Antibody variants against a bacterial YbaB/EbfC family protein

The target is a bacterial DNA-binding protein of the YbaB/EbfC family: MELRKEAKNIQAKLKKIHIEASDDNNNVKITMDAEQKVLKVEILQEVAKEQMESALVDAMNKAIKKSQEIAAENMKGILGDLSAGM

The starting antibody Fv, numbered sequentially along each chain, is: VH: QVQLQESGPGLVKPSETLSLTCTVSGGSISSSEYNWGWIRQPPGKGLEWIGSILYFGETKYNPSLKSRVTISVDTSKNQFSLKMNSMTAADTAVYYCAREALIRVKDYLIDDDPLFDYWGQGTLVTVSS VL: QSALTQPPSVSGAPGQRVAISCTGSSANIGAGNYVHWYQQLPRTAPKLLIYGNKPSSSGVPDRFSGSQSGTSASLVITGLQPEDEADYFCQSVDSSLDAGVFGTGTKVTVL

Predicted complex (target, then binder):
């Protein structure tokens, strides 16, 4: 199973990539790996509860989007290699 | 600019527990750019990584030592600590704390590569009855 | 935990070139993992000298260089100076252990 082995290697690589994202107003910073495990949440500014809840949603969604982009870029390498027919 | 200083007993009896603390100054132990590690060196011999505490609170240990080692952090004192149980004469060494840098690429950090960029001066721990 | 193998000692006269080998396996250097080098002057803590094949800071003399190929790496000192007399350790990640492993160490003696 060459595809299964290669996908497992990419998974291991993604766990080593750490993504940082903040909300638009820089109230919070989320760090996650490229497999979307949240590693750290940093409160950067003390703001009202509703403002912090919104900031967290914003930062988390940005981090998830970045993780999806990185995962997609790494999967393109696998598909490209298979297309070459080696 | 960042400085690390080990503190703790220089003499430990066989079978007892070693407890060391590393105090970090000139930088925050909570920074997401750094992990924090313990490395030891028996007199006249090479370096052995003991373990690290990662910036997000998880620990990694040398598999050969894992059963006897605990690393913890106290962010309020800007310190991290090593406990090693069941000490024997073979554990006599200079113990170093060190900062482990992650590699920044744009807004990513790569935690694939343990790179110890700042070290404490080391503290000799002798295990003797 | 496995160690990377280094010669116990190398020596050279001032101005000469010395090379320090660091031999690993397919699980560490052979997996494409970078090799780092530390310098330990007598009775001091190790200091990061080379990360990958690049100096760790602008204070590292350009006579130090690192390279790696296959399962091995090399630290080269050109124009050897008396202050280069120290122990040198290589380090790499071992992918099978998910852990950093150090080399056995090499003492450089300046004659």
């Amino acid at each position: 199973m060459e595809l299964r082995k290669e996908a497992k290697n990419i998974q291991a690589k993604l766990k080593k990539i750490h993504i940082e994202a903040s909300d638009d107003n820089n109230n919070v910073k989320i760090t996650m790996d490229a497999e979307q495990k949240v590693l750290k949440v940093e409160i950067l500014q003390e703001v009202a509860k509703e403002q912090m809840e919104s900031a967290l949603v914003d930062a988390m969604n940005k981090a998830i989007k970045k993780s999806q982009e990185i995962a997609a870029e790494n999967m393109k390498g696998i598909l490209g290699d298979l297309s070459a027919g080696m | 600019q960042v400085q690390l200083q080990e503190s703790g007993p220089g003499l430990v009896k066989p079978s007892e527990t070693l407890s060391l603390t590393c105090t970090v100054s000139g930088g925050s132990i909570s920074s997401s750019e750094y992990n924090w590690g313990w490395i030891r060196q028996p007199p006249g011999k090479g370096l052995e990584w003991i373990g690290s505490i990662l910036y997000f609170g998880e620990t990694k240990y040398n598999p050969s030592l894992k059963s006897r080692v605990t690393i913890s952090v106290d962010t309020s004192k800007n310190q991290f600590s090593l406990k090693m149980n069941s000490m024997t004469a073979a554990d006599t060494a200079v113990y170093y704390c060190a900062r482990e840098a992650l590699i920044r690429v744009k807004d990513y950090l790569i935690d694939d590569d343990p790179l110890f960029d700042y070290w404490g001066q080391g503290t000799l721990v002798t295990v003797s009855s | 935990q496995s160690a990377l193998t280094q010669p116990p000692s190398v020596s050279g006269a001032p101005g000469q070139r010395v090379a320090i080998s660091c031999t690993g396996s397919s699980a560490n250097i052979g997996a494409g993992n970078y090799v780092h080098w530390y310098q330990q002057l007598p009775r001091t803590a190790p200091k990061l000298l080379i990360y990958g094949n690049k100096p760790s800071s602008s204070g590292v003399p350009d006579r130090f260089s690192g390279s790696q190929s296959g399962t091995s790496a090399s630290l080269v000192i050109t124009g050897l100076q008396p202050e280069d007399e120290a122990d040198y350790f290589c380090q790499s990640v071992d992918s099978s252990l998910d852990a950093g492993v150090f080399g056995t160490g090499t003492k450089v003696t300046v004659l």

All structures here are computed, and the effect of each swap is inferred from the predicted interface rather than measured.

The first variant, VH S32Y/D111N, is predicted to bind the target worse than the starting design. VH S32, in CDR-H1, hydrogen bonds to target E20, while VH D111, in CDR-H3, lies against target H18 and pairs its backbone with that of target K16. The variant cannot be placed reliably on the target. A tyrosine may be too bulky at 32, but the two swaps cannot be judged separately.

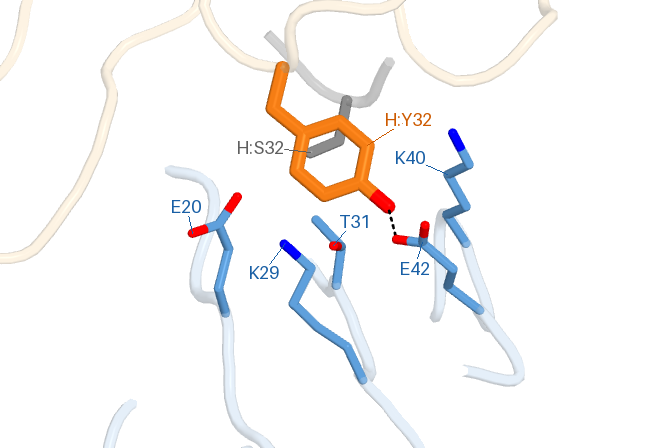
VH S32Y near target E20, K29, T31, K40 and E42, with the old side chain gray, the new one orange and target residues blue. Throughout, dashed lines are the polar contacts of just the one model drawn; a bond that most other predictions lack is treated as absent in the text.

What VH S32G/E33Y does, in the prediction, is boost binding. Glycine gives up the serine's hydrogen bond to target E20 and only grazes K40. But where VH E33 had no stable contact, the pose shifts and Y33 rests against target E20 and T31, hydrogen bonding to both. The likely gain is from replacing an acid near E20 with a ring that can cover the strand surface and donate a hydrogen bond, though the glycine may contribute. This becomes the baseline.

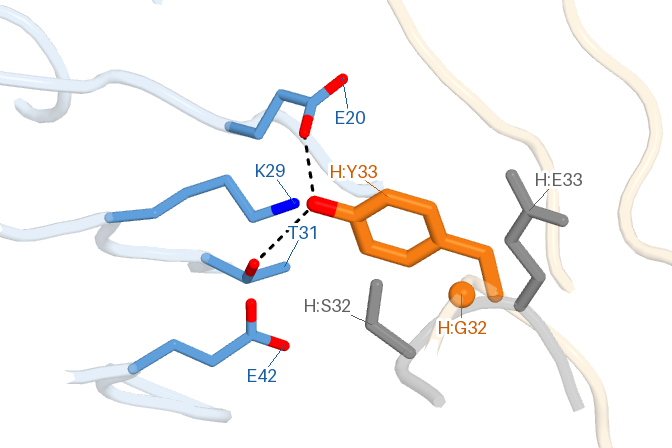
VH E33Y and S32G with target E20, K29, T31 and E42.

With VH Y55N applied, predicted binding is greatly reduced. VH Y55, in CDR-H2, hydrogen bonds to target H18 and lies across H18, T31 and K40, spanning neighbouring strands. With asparagine there, no convincing complex emerges. It can still make hydrogen bonds, so what is missing is probably the reach and broad face of the ring.

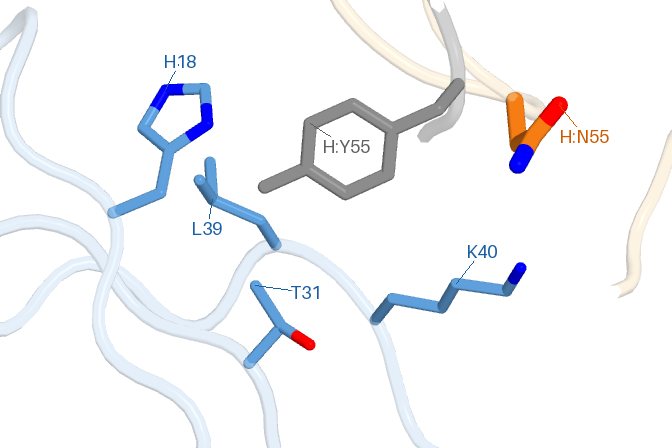
VH Y55N with target H18, T31, L39 and K40.

The VH Y55L/I110L change seems to hurt modelled binding. L55 finds no lasting contact, while VH L110, replacing a CDR-H3 isoleucine that just brushed target K16, meets target L79 in a shifted pose. VH Y33 turns to target H18 and loses its hydrogen bonds to E20 and T31. Despite the second swap, this suggests that hydrophobicity alone cannot replace the tyrosine at 55.

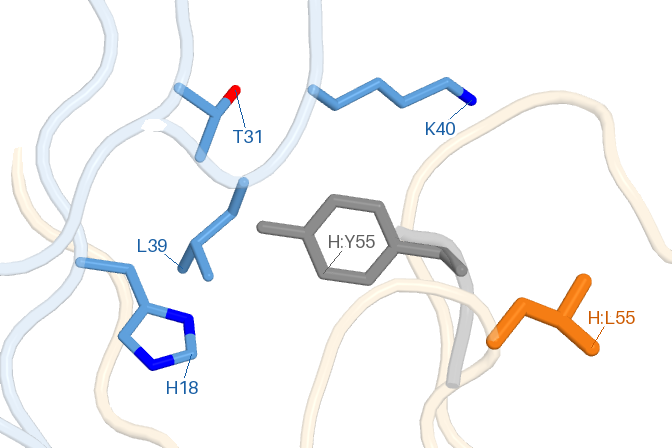
VH Y55L with target H18, T31, L39 and K40.

VH Y33D/D112L makes the antibody a weaker predicted binder. The tyrosine's contacts with target E20 and T31 give way to a carboxylate close to E20, which should repel it. In CDR-H3, VH L112 trades the aspartate's salt bridge with target K16 for contact with M86 at the target's C-terminus. The pose shifts, and new contacts toward that end apparently fail to make up for those lost at target H18 and K40.

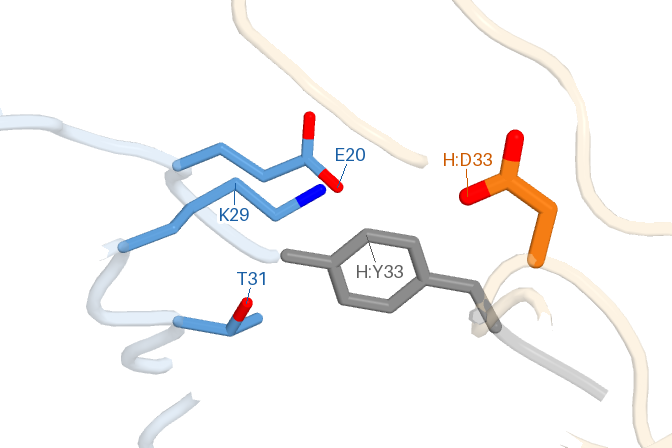
VH Y33D with target E20, K29 and T31.

What VH Y33E/I110V does, basically, is lower predicted binding. VH V110 skims target K16 just as the isoleucine did. In a shifted pose, VH E33 reaches target K29 for a salt bridge, but also comes close to the acids E20 and E42. That bridge looks like poor compensation for the repulsion and the lost ring.

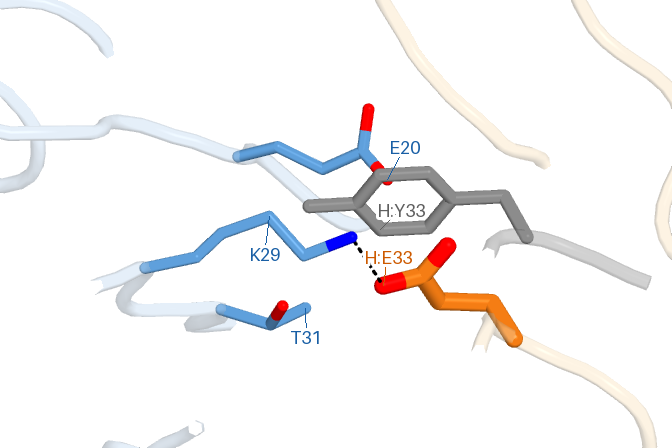
VH Y33E with target E20, K29 and T31.

With VH L102F applied, binding is expected to fall. This CDR-H3 leucine touches target H18 only lightly, and the phenylalanine makes no consistent contact. The pose moves: the backbone hydrogen bond to H18 passes from VH L109 to I110, and VH S30 loses its bond to target K40. The larger ring may be disturbing the loop, so even a marginal contact position can matter.

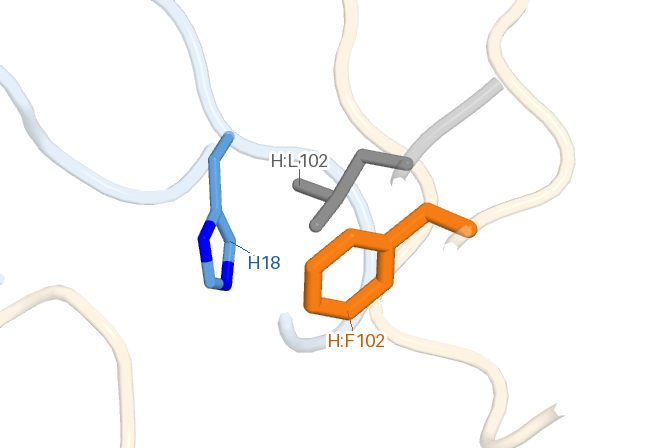
VH L102F with target H18.

The VH Y55N/Y108W/I110T change seems to hurt predicted binding badly. Besides removing Y55 and altering the peripheral I110, it enlarges VH Y108, which sits among target I17 and I19 on a strand and I70 on a helix. No dependable pose is found. Since Y55N did that alone, we learn little about the other two swaps.

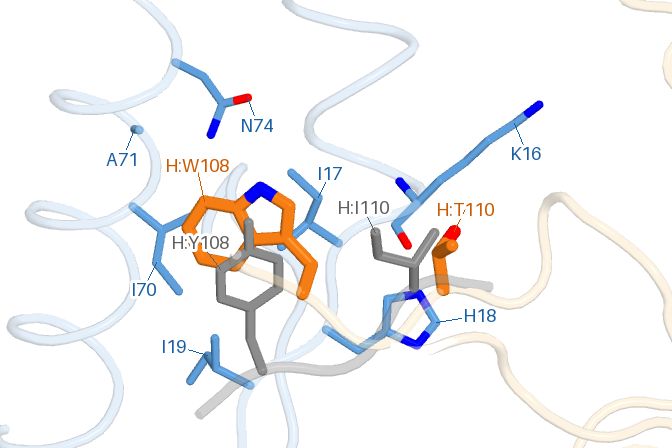
VH Y108W and I110T, laid onto the baseline pose, with target K16, I17, H18, I19, I70, A71 and N74.

VH I110R makes the antibody bind better in the prediction. Like the isoleucine, the arginine has only glancing contact with target K16. The differences lie elsewhere: VH D107 now leans on target K66 with a backbone hydrogen bond, while VH D112 loses its salt bridge to K16. Arginine might reshape this acidic loop, but its own contacts do not explain the gain. I110R joins the baseline.

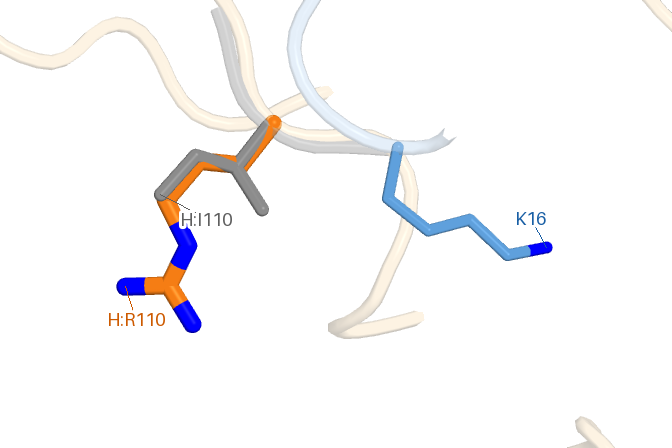
VH I110R with target K16.

What VH G32S/Y108I does is leave predicted binding about as it was. VH S32 makes a backbone hydrogen bond to target K40, which glycine only grazed, and VH I108 contacts target I19 in place of the tyrosine's I17 and I70. VH Y33 gives up its hydrogen bonds to target E20 and T31, settling against K29 and K40 and bonding to E42. This looks like an even exchange, and the baseline stays.

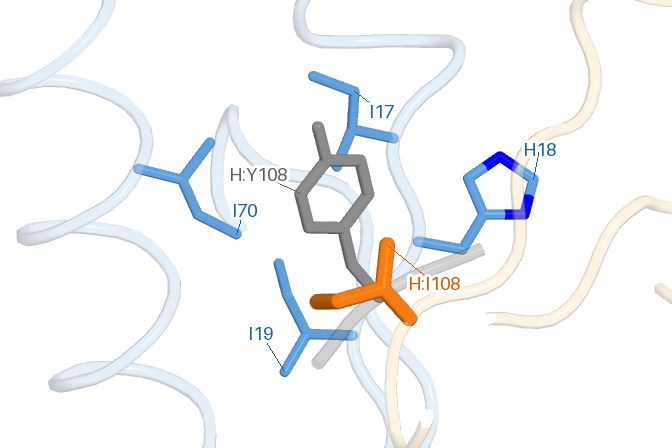
VH Y108I with target I17, H18, I19 and I70.

With VH Y33D applied alone, modelled binding is sharply reduced. Again the ring's packing and hydrogen bonds at target E20 and T31 are replaced by an acid facing E20, and VH D107 also loses its backbone bond to target K66. This isolates position 33 as important, probably through both the lost contacts and the repulsion.

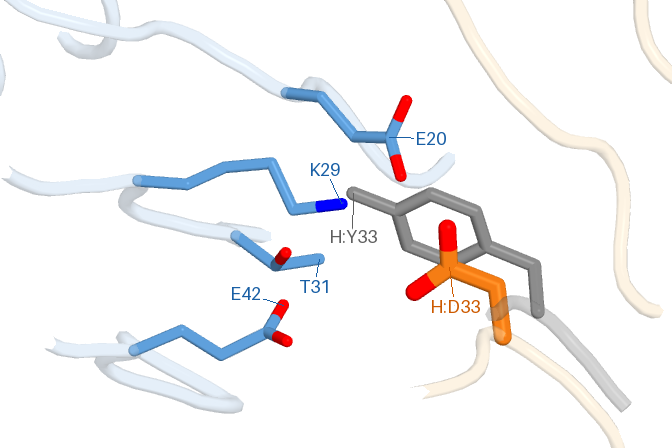
VH Y33D with target E20, K29, T31 and E42.

The VH K106E/Y108I change seems to weaken predicted binding. Neither lysine nor glutamate at 106 engages the target. VH I108 now sits only loosely by target I17, H18, K66 and I70, and the bond from VH D107 to K66 goes. Since Y108I was tolerated alongside G32S, either the charge reversal unsettles CDR-H3 or the serine had been offsetting a cost.

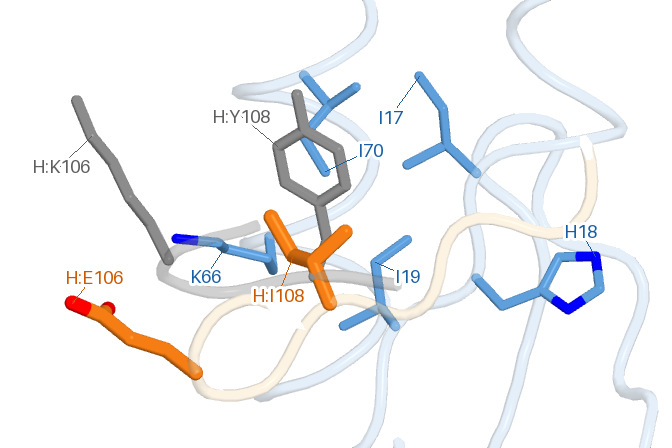
VH Y108I and K106E with target I17, H18, I19, K66 and I70.

VH D107N/D113N with VL Y34E makes the antibody a better predicted binder. VH N107 keeps the aspartate's packing and backbone hydrogen bond at target K66, so that contact needs no negative charge. VH 113 and VL 34, the latter in CDR-L1, have no persistent target contact before or after. Removing acids from CDR-H3 might favor its bound shape, but the contacts do not account for the improvement. All three swaps enter the baseline.

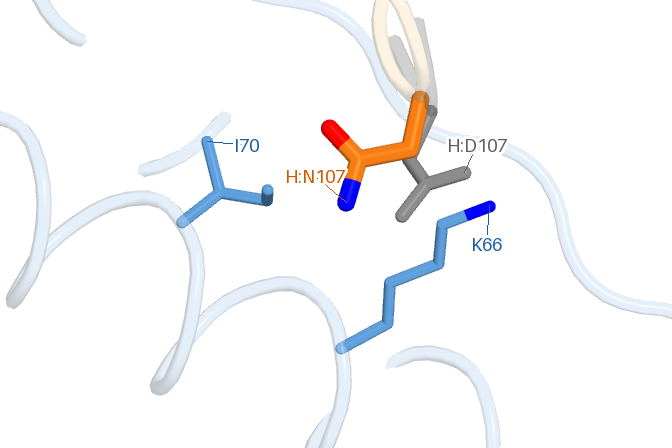
VH D107N with target K66 and I70.

What VH N107D/L109A with VL D98E does is cut predicted binding severely. VH D107 keeps the backbone bond to target K66 but no longer lies against it. VH A109 retains the leucine's backbone pairing with target H18, and VL E98, in CDR-L3, loses the aspartate's salt bridge to target K16. Backbone bonds alone are apparently not enough, and keeping a charge does not guarantee keeping its salt bridge. No single swap can be blamed.

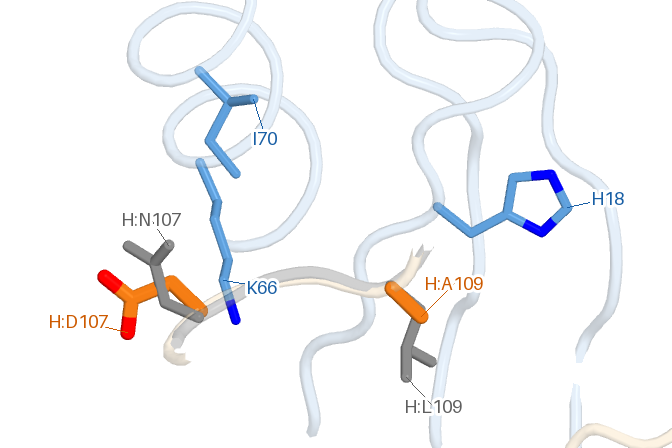
VH N107D and L109A with target H18, K66 and I70.

With VH K60R/Y108D applied, predicted binding is much reduced. VH K60, in CDR-H2, lies near the like-charged target K16, and arginine retains that charge. Aspartate at 108 replaces the ring that covered target I17 and I70. The variant has no trustworthy pose. Putting a carboxylate against isoleucines is the likelier problem, although it is not tested alone.

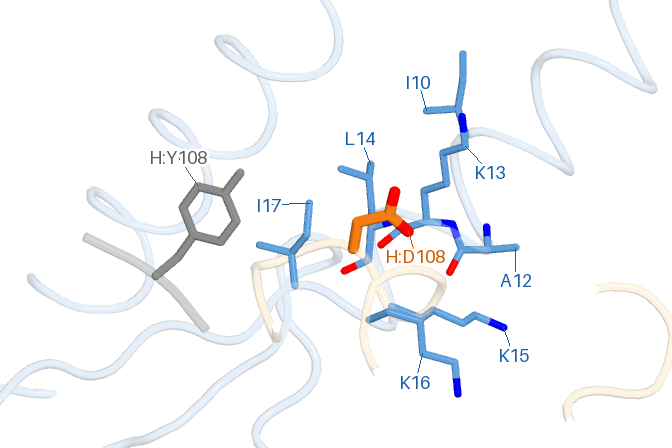
VH Y108D, laid onto the baseline pose, with target I10, A12, K13, L14, K15, K16 and I17.

The VH S31R/Y108M/D111Y change seems to do great harm to predicted binding. VH R31 just reaches target E42, where serine had no contact, and VH M108 only skims the patch around target I17 and I70 that tyrosine covered. VH Y111 lies against target K16 and H18 but lacks the aspartate's backbone pairing with K16, and VH Y33 leaves E20. Several anchors loosen together, so the cause remains uncertain.

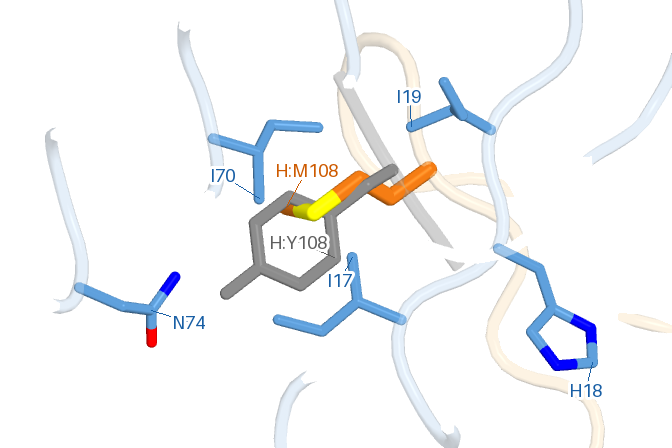
VH Y108M with target I17, H18, I19, I70 and N74.

The best design overall carries VH S32G/E33Y/D107N/I110R/D113N and VL Y34E. It has a confidently modelled interface and is predicted to bind far better than the start. Its sequence is: VH: QVQLQESGPGLVKPSETLSLTCTVSGGSISSGYYNWGWIRQPPGKGLEWIGSILYFGETKYNPSLKSRVTISVDTSKNQFSLKMNSMTAADTAVYYCAREALIRVKNYLRDDNPLFDYWGQGTLVTVSS VL: QSALTQPPSVSGAPGQRVAISCTGSSANIGAGNEVHWYQQLPRTAPKLLIYGNKPSSSGVPDRFSGSQSGTSASLVITGLQPEDEADYFCQSVDSSLDAGVFGTGTKVTVL

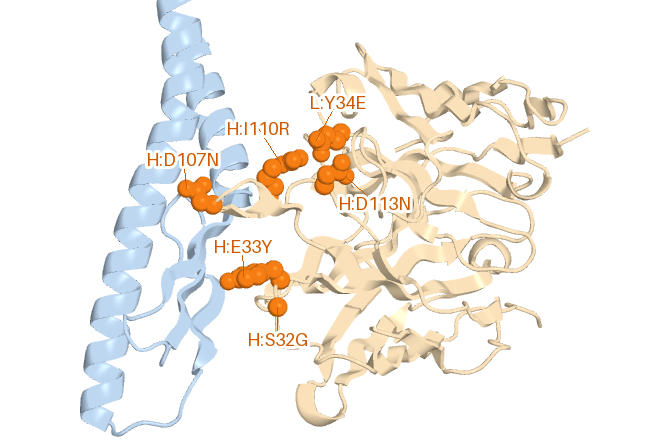
The final complex, with the target pale blue, the binder pale orange and side chains that differ from the start as orange spheres.

For this target, the predictions favor aromatic side chains laid across the strands, especially tyrosines that also hydrogen bond: VH Y33 at target E20 and T31, and VH Y55 at target H18, T31 and K40. VH F56 adds packing on target H18 and L39, with VH S30 bonding to K40 and VH E58 pairing with K37, though none of these three is varied.

In CDR-H3, they favor keeping the backbones of VH L109 and D111 paired with target H18 and K16, and a hydrophobic side chain at VH 108 against target I17 and I70. Tyrosine is the safest there, with isoleucine tolerated in one combination. Arginine is preferred to isoleucine at VH 110 for reasons the contacts leave open. The best design also has asparagine at VH 107 against target K66 and aspartate at VL 98 bridging to target K16, neither tested in isolation.

The predictions disfavor acids at VH 33, loss of the ring at VH 55 and phenylalanine at VH 102. On evidence from combined swaps, they also argue against an acid at VH 108 and against replacing VH D111.